# Mutations in a minibinder against a histidine phosphatase family protein

The target is a bacterial histidine phosphatase family protein.

Target sequence: MKELILVRHAKSSWKDPTLSDHERPLNKRGKRDAPEMGERLARSGYNPDLIVSSSAVRSLDTARTIAGKLGYPRESIVVEQRLFHAGVAELLHVIRGVDDSVDILMLFGHNPGLTDLANHLGPREIFNMPTCAVLHLRFQGDTWSTVGDVPGDEVIYDYPKRAVQ

Starting binder: HPLSPAELRARRRQFHEMTERLLAELKEQLLEVHLRKQRRKAEGEAGGAGGENEEQQEEEDEEEEALVEMLEDLEDDFDDQQLEAELQ

Predicted structure:
């Protein structure tokens, strides 16, 4: 059984237009949403074996905030530069290379790659994963190298704005 | 009249492409306002005309903030439940 938890980074800031895209930080809403989504995951008992994040500031800050709520050590987060603006093939390559001793992987990244990956792996069509969305998929195999050979089962799909619907 | 999976993928690609173009336009406008603010601030520090700079700076701050809000709204403004309701 392998469990994959995809997280799109929380909402980012455009206040300093001189920053590169990689350096854009979270905005005020992102700084509010990330801990809220982390608290929801903590209440549901999430305990990932490995957290991997894109190197982008907004992704890593989201990952650090949520990891803190889960009791996952900040220094244990794996920063993977290849996830910055990665498409489906590169995202799958990273996922399929994860050590098989890891059963629960949490991966922080960007659209459109994350939405495209969700549609490649999961049982439903998602038009757009909003910022700080969490998609939890479960796969029956014992290895990461077979993830994507068959669709996973959706355990949860949640995001900040869903609470106000 | 729900859309087929292929039609949804095509619509998603169109939205992505359109969104990227609009983001690029808004980024360019935001950078222009930001640079104009920096030049006006430098002119004020060099001993320029005076109190009217403050009113112009407030207008530029409001314009910049509006562009920032538009960029942030464009990046994150919908979920699939809202889209599905519009397509029904």
């Amino acid at each position: 059984m392998k469990e994959l938890i995809l997280v799109r980074h929380a909402k980012s800031s455009w206040k300093d237009p001189t920053l590169s895209d990689h350096e854009r930080p979270l905005n005020k809403r992102g700084k509010r949403d990330a801990p809220e989504m982390g608290e929801r995951l903590a209440r549901s008992g999430y305990n990932p074996d490995l957290i991997v994040s894109s190197s982008a500031v907004r992704s890593l800050d989201t990952a650090r905030t949520i990891a803190g709520k889960l009791g996952y050590p900040r220094e244990s987060i794996v920063v993977e530069q290849r996830l910055f603006h990665a498409g489906v093939a590169e995202l799958l390559h990273v996922i399929r290379g994860v050590d098989d001793s890891v059963d629960i992987l949490m991966l922080f990244g960007h659209n459109p790659g994350l939405t495209d990956l969700a549609n490649h792996l999961g049982p439903r069509e998602i038009f757009n994963m909003p910022t700080c969305a969490v998609l939890h998929l479960r796969f029956q195999g014992d290895t990461w190298s077979t993830v994507g050979d068959v669709p996973g089962d959706e355990v949860i799909y949640d995001y900040p704005k869903r609470a106000v619907q | 009249h729900p859309l087929s999976p292929a039609e949804l993928r095509a619509r998603r690609r169109q939205f992505h492409e359109m969104t990227e173009r609009l983001l690029a336009e808004l980024k360019e406008q935001l950078l222009e306002v930001h640079l104009r603010k920096q030049r006006r601030k430098a002119e004020g520090e060099a001993g320029g005309a005076g109190g009217e700079n403050e009113e112009q700076q407030e207008e530029e701050d409001e314009e910049e903030e509006a562009l920032v809000e538009m960029l942030e709204d464009l990046e994150d403004d919908f979920d699939d439940q809202q889209l599905e309701a519009e397509l029904q």

All structures and binding changes described here are computational predictions, not measurements.

(1) Versus the running best, initially the starting binder, mutating phenylalanine 78 and aspartate 80 to tyrosine gives about the same predicted binding. These loop and third-helix residues largely give up their packing against target Phe127 and their hydrogen bonds around Asn128. A new salt bridge from binder Asp76 to target Lys161 may compensate. The running best stands.

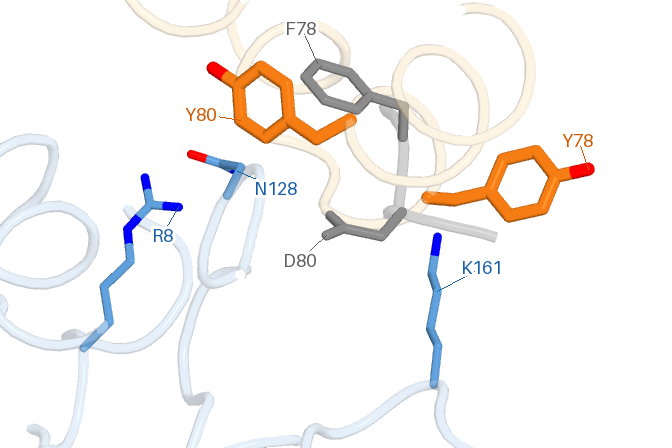
Tyrosines 78 and 80 with target Arg8, Asn128 and Lys161, the old binder overlaid on the new pose (old side chains gray, new orange, target blue). Only one of the repeated predictions is pictured each time, with dashes for its possible hydrogen bonds; the text follows the consensus of the predictions, so the two can differ.

(2) With aspartate 76 to alanine and aspartate 80 to glutamate, predicted association seems to hold. On the second helix, Ala76 still touches target Lys11 but cannot keep the salt bridge or the hydrogen bond to Thr131, while Glu80 only grazes target Phe127. Neither aspartate appears essential, and neither mutation is kept.

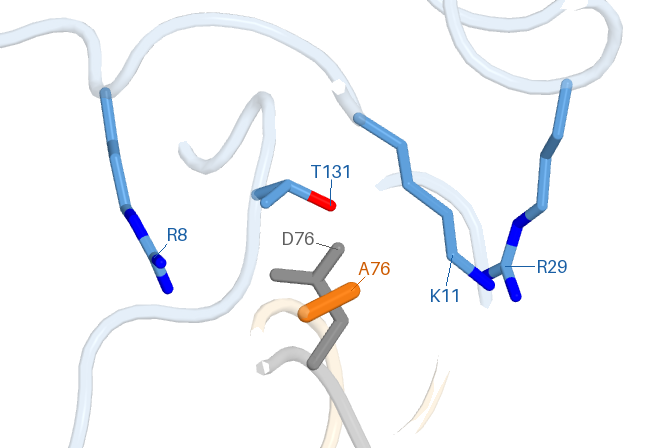
Aspartate 76 to alanine, with target Lys11, Arg29 and Thr131.

(3) The predicted affinity conferred by glutamate 75 to proline and aspartate 76 to glutamate roughly equals that of the running best, which stays. Proline forfeits polar bonds to target Ser12 and Arg24. The longer Glu76 pairs with target Arg29 instead of Lys11, and binder Glu72 gains contact with target Trp14, perhaps offsetting the losses.

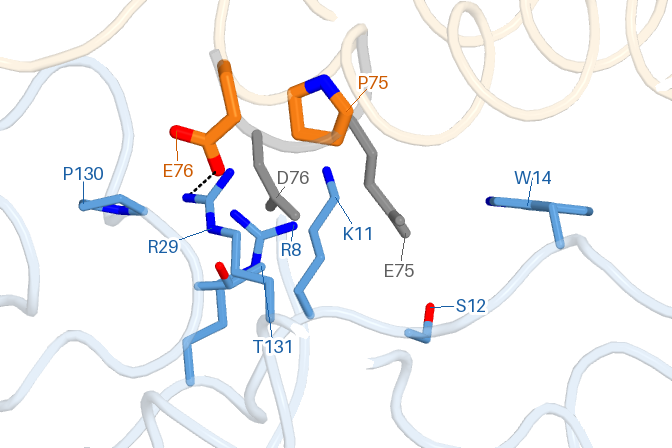
Proline 75 and glutamate 76, with target Lys11, Ser12 and Arg29.

(4) For arginine 12 to tyrosine, leucine 31 to valine, aspartate 79 to leucine and aspartate 80 to tyrosine, the predicted verdict is much worse binding. The variant cannot be placed reliably and is discarded. Arg12, on the first helix, had formed salt bridges with target Asp116 and Glu125, which tyrosine cannot do. This is a plausible cause, though Leu31 and Asp79 also contacted the target.

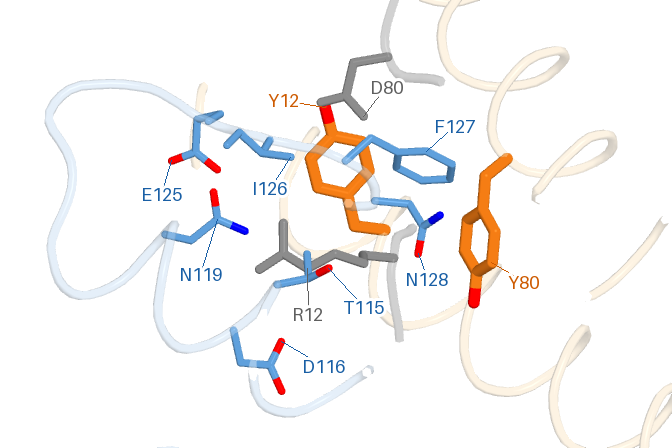
Tyrosines 12 and 80, with target Asp116, Glu125 and Phe127.

(5) Versus the running best, arginine 12 to aspartate, leucine 31 to aspartate, aspartate 73 to asparagine and glutamate 75 to arginine are predicted to bind far worse. No dependable pose emerges, and the set is dropped. In the earlier arrangement, Asp12 would face the target's acidic residues, Arg75 its Arg24, and Asp31 its nonpolar Pro17. Any of these mismatches could contribute.

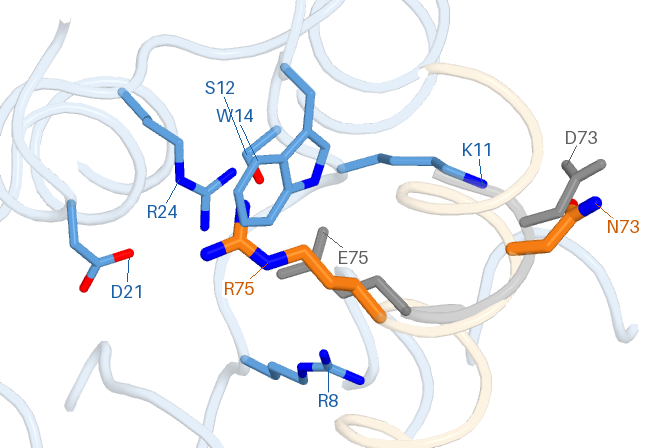
Arginine 75 and asparagine 73 overlaid on the earlier pose, with target Lys11, Ser12 and Arg24.

(6) With phenylalanine 78 to aspartate and aspartate 79 to serine, predicted association seems to improve, and this variant becomes the running best. Loop residue 78 trades packing against target Phe127 for a salt bridge with Lys161, while residue 79 lets go of target Pro130 and Tyr159. The new charge pair may explain the gain, although binder Leu8, Arg12 and Phe15 also add contacts.

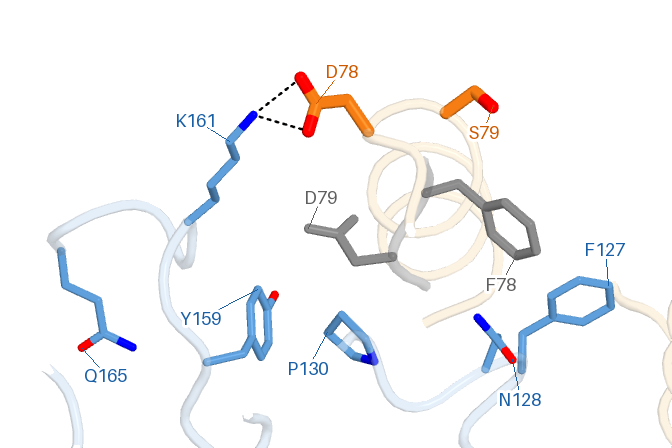
Aspartate 78 and serine 79, with target Phe127, Tyr159 and Lys161.

(7) The predicted affinity conferred by arginine 12 to histidine, leucine 23 to isoleucine, glutamate 72 to proline and leucine 83 to glutamine falls far below that of the running best. His12 still meets target Phe127 but loses the salt bridge to Glu125. Ile23 keeps contact with target Trp14, Gln83 leaves target Phe127, and Pro72 may strain the second helix. No single cause is isolated, and none is carried forward.

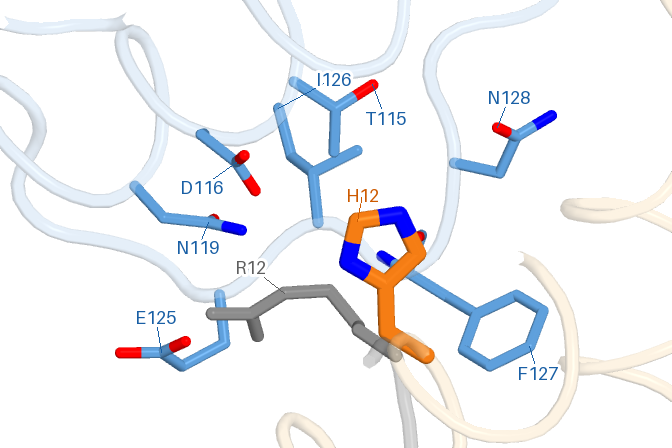
Arginine 12 to histidine, with target Thr115, Glu125 and Phe127.

(8) For leucine 8 to alanine, arginine 12 to methionine, aspartate 76 to glycine and glutamate 84 to leucine, modelled binding worsens sharply. The binder shifts, and positions 8 and 84 lose steady contact. Met12 touches target Phe127 but offers Glu125 no charge, while Gly76 makes only backbone hydrogen bonds. Since position 76 has already tolerated alanine, the weakened grip around target Phe127 may matter more. The variant is set aside.

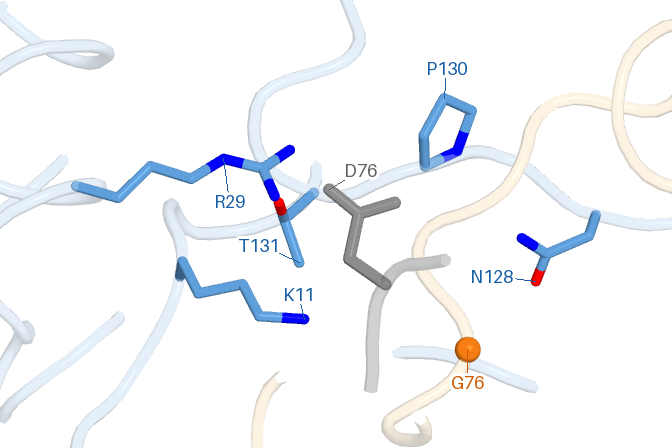
Aspartate 76 to glycine, with target Lys11, Arg29 and Thr131.

(9) Versus the running best, phenylalanine 15 to histidine, valine 68 to tryptophan, glutamate 72 to glutamine and glutamate 84 to valine bind far worse in the prediction, and are not retained. With no trustworthy pose, explanations are tentative. His15 offers target Phe127 a more polar partner, and Trp68 may be too bulky where valine lay against target Trp14 and Lys15.

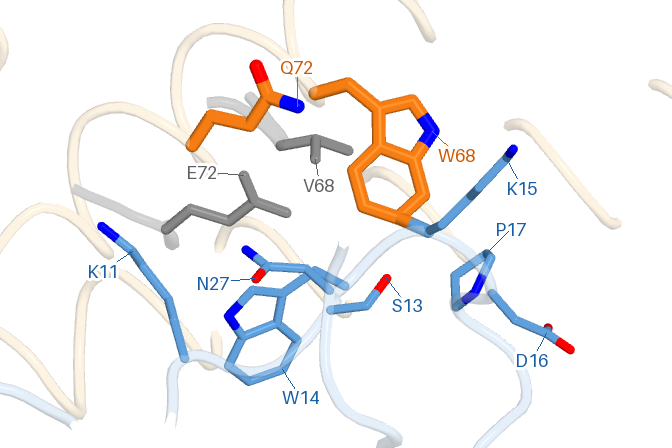
Tryptophan 68 and glutamine 72, with target Trp14, Lys15 and Asn27.

(10) With aspartate 76 to serine and glutamate 84 to lysine, computed association appears steady. Ser76 retains contact with target Lys11 but loses the bonds to Arg29 and Thr131, and Lys84 leaves target Ile126 and Phe127. Binder Glu75 regains its salt bridge to target Arg24, possibly compensating. The running best is unchanged.

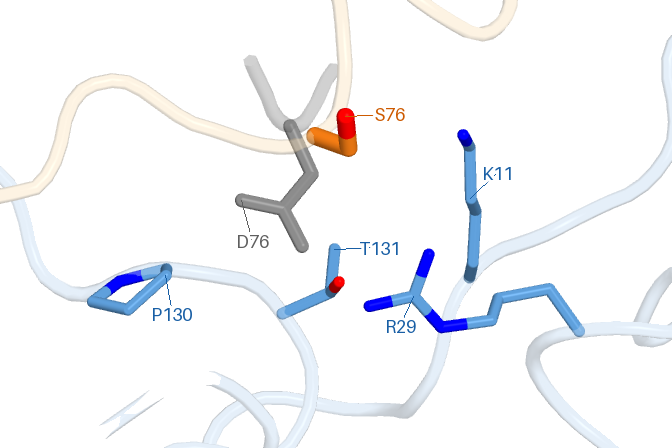
Aspartate 76 to serine, with target Lys11, Arg29 and Thr131.

(11) The predicted affinity conferred by arginine 12 to threonine and glutamate 75 to tryptophan trails that of the running best by a wide margin. The variant finds no convincing placement and is dropped. Threonine lacks the length and charge to pair with target Glu125, and tryptophan may crowd the polar site where Glu75 bonded to target Ser12. Proline was tolerated at 75, so losing that glutamate alone is an unlikely explanation.

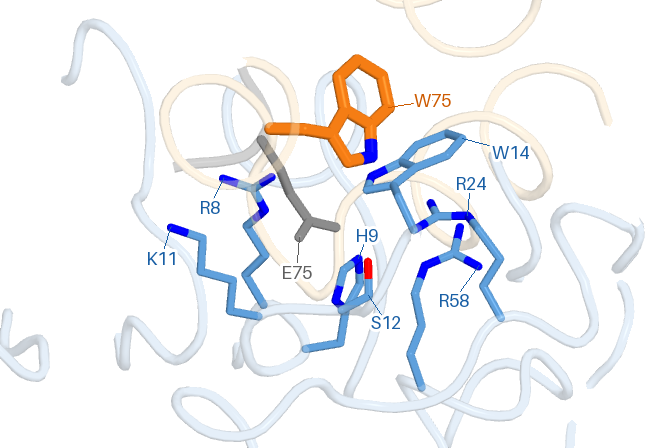
Glutamate 75 to tryptophan overlaid on the earlier pose, with target Arg8, Ser12 and Arg24.

(12) For leucine 8 to phenylalanine and leucine 71 to alanine, the verdict is improved predicted binding, and both are carried forward. Leu8, early in the first helix, touched only target Glu125, whereas the broader ring also covers Ile126 and Phe127. Ala71 preserves contact with target Trp14, and binder Arg12 switches its salt bridge from target Glu125 to Asp116. The added nonpolar packing is a likely contributor, though untested alone.

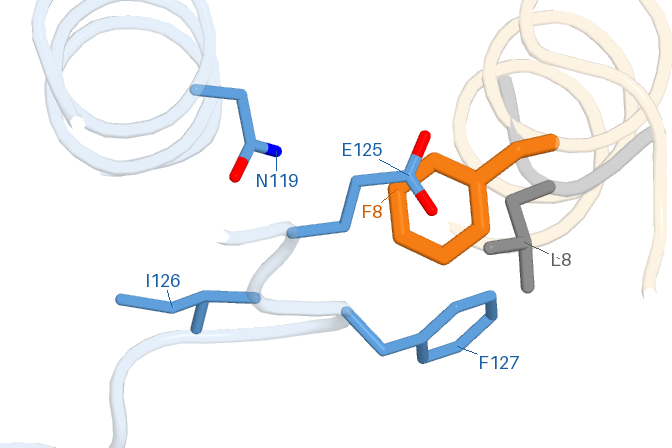
Leucine 8 to phenylalanine, with target Glu125, Ile126 and Phe127.

(13) Versus the running best, leucine 22 to glutamine, aspartate 76 to serine, aspartate 77 to glycine and leucine 83 to glutamine are predicted to bind better, and all are adopted. Ser76 stays against target Lys11 and hydrogen bonds through its backbone to target Arg8 and Thr131. Gly77 and Gln83 only brush the target, and position 22 remains out of contact. Ser76 brought no gain alongside Lys84, so glycine's flexibility may help it settle here, but the credit cannot be divided.

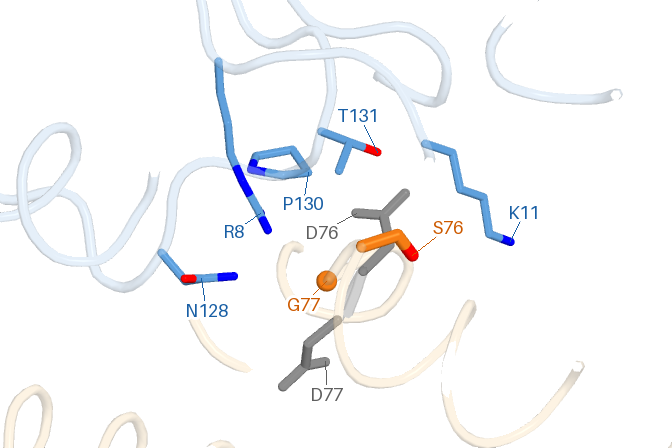
Serine 76 and glycine 77, with target Arg8, Lys11 and Thr131.

(14) With threonine 19 to glutamine, glycine 48 to glutamate, aspartate 80 to glutamate and glutamate 84 to asparagine, predicted association seems to hold. Positions 19 and 48 make no lasting contact before or after. Residue 80 releases target Asn128, which binder His16 now hydrogen bonds, and residue 84 loses only glancing contacts. These positions appear peripheral, and the running best stays.

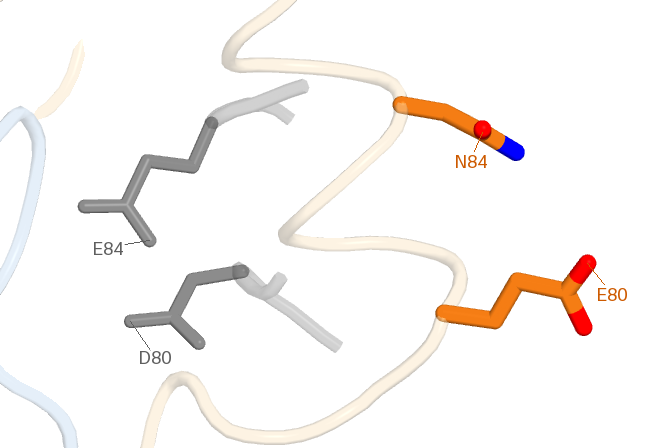
Asparagine 84 and glutamate 80, the old binder overlaid on the new pose, with no target residue near enough to draw.

(15) The predicted affinity conferred by phenylalanine 15 to tyrosine and leucine 87 to valine about matches that of the running best. Tyr15 preserves ring contacts with target Phe127 and Asn128, suggesting room for a hydroxyl. The shorter Val87 no longer reaches target Phe127, at little apparent cost. Neither is adopted.

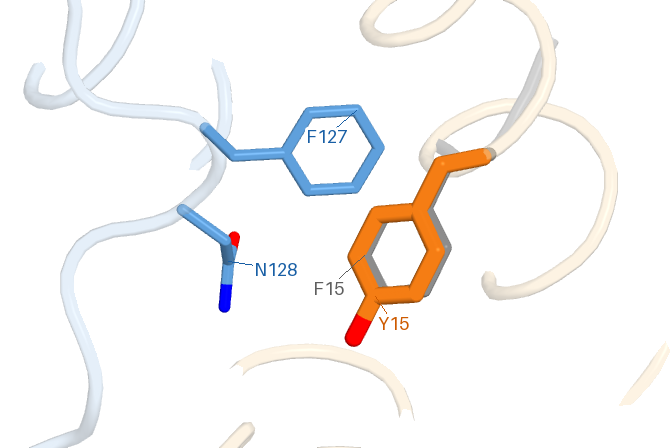
Phenylalanine 15 to tyrosine, with target Phe127 and Asn128.

(16) For histidine 16 to valine and glutamine 57 to aspartate, modelled binding is essentially unchanged, and neither is kept. Valine rests against target Pro112 as histidine did, so this contact seems not to require the imidazole ring. Position 57, on the second helix, has no steady contact in either form.

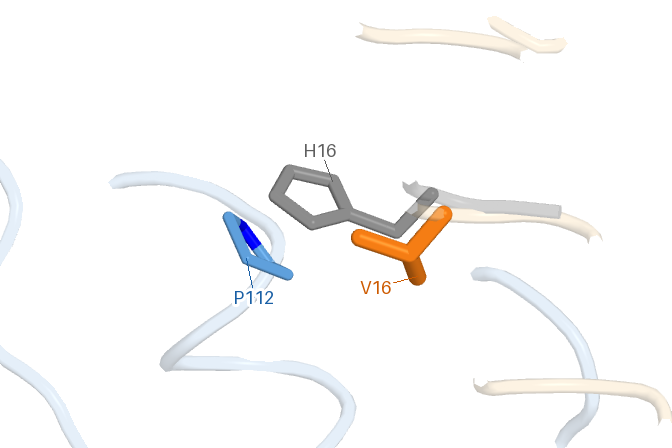
Histidine 16 to valine, with target Pro112.

The best design overall is variant 13, which includes the mutations of variants 6 and 12. Its interface is confidently modelled, and it is predicted to bind far better than the starting binder.

Final binder: HPLSPAEFRARRRQFHEMTERQLAELKEQLLEVHLRKQRRKAEGEAGGAGGENEEQQEEEDEEEEALVEMAEDLESGDSDQQQEAELQ

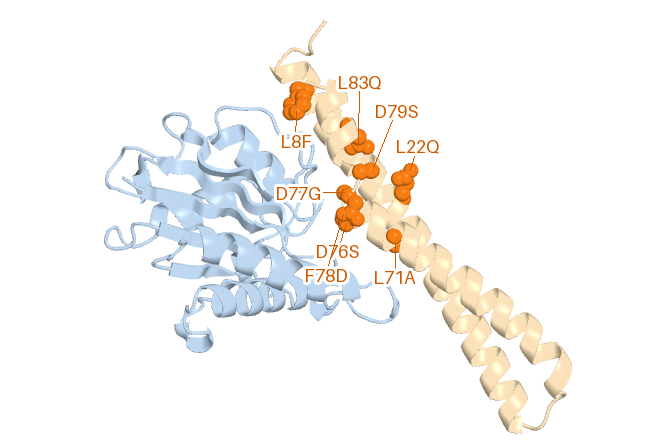
The final complex, with the target pale blue, the binder pale orange and side chains differing from the start as orange spheres.

The predictions favor a binder that grips two exposed aromatic residues of the target. Around target Phe127, they favor phenylalanine at binder position 8, phenylalanine or tyrosine at 15, and arginine at 12, whose long, charged side chain reaches target Asp116 or Glu125. Every variant replacing Arg12 fares far worse, although none changes it alone. Target Trp14 and Pro17 are covered largely by aliphatic binder residues, namely Leu23, Leu30, Leu31, Val68 and Ala71.

Near the target's basic Lys11, Arg24, Arg29 and Lys161, the predictions favor acidic binder residues, including Asp78, with small Ser76 and Gly77 allowing close backbone approach. Binder positions 16, 80, 84 and 87 appear tolerant. Besides replacing Arg12, the changes to avoid are probably charge at 31, tryptophan at 68, and bulk or positive charge at 75, though each is seen only in combination with other mutations.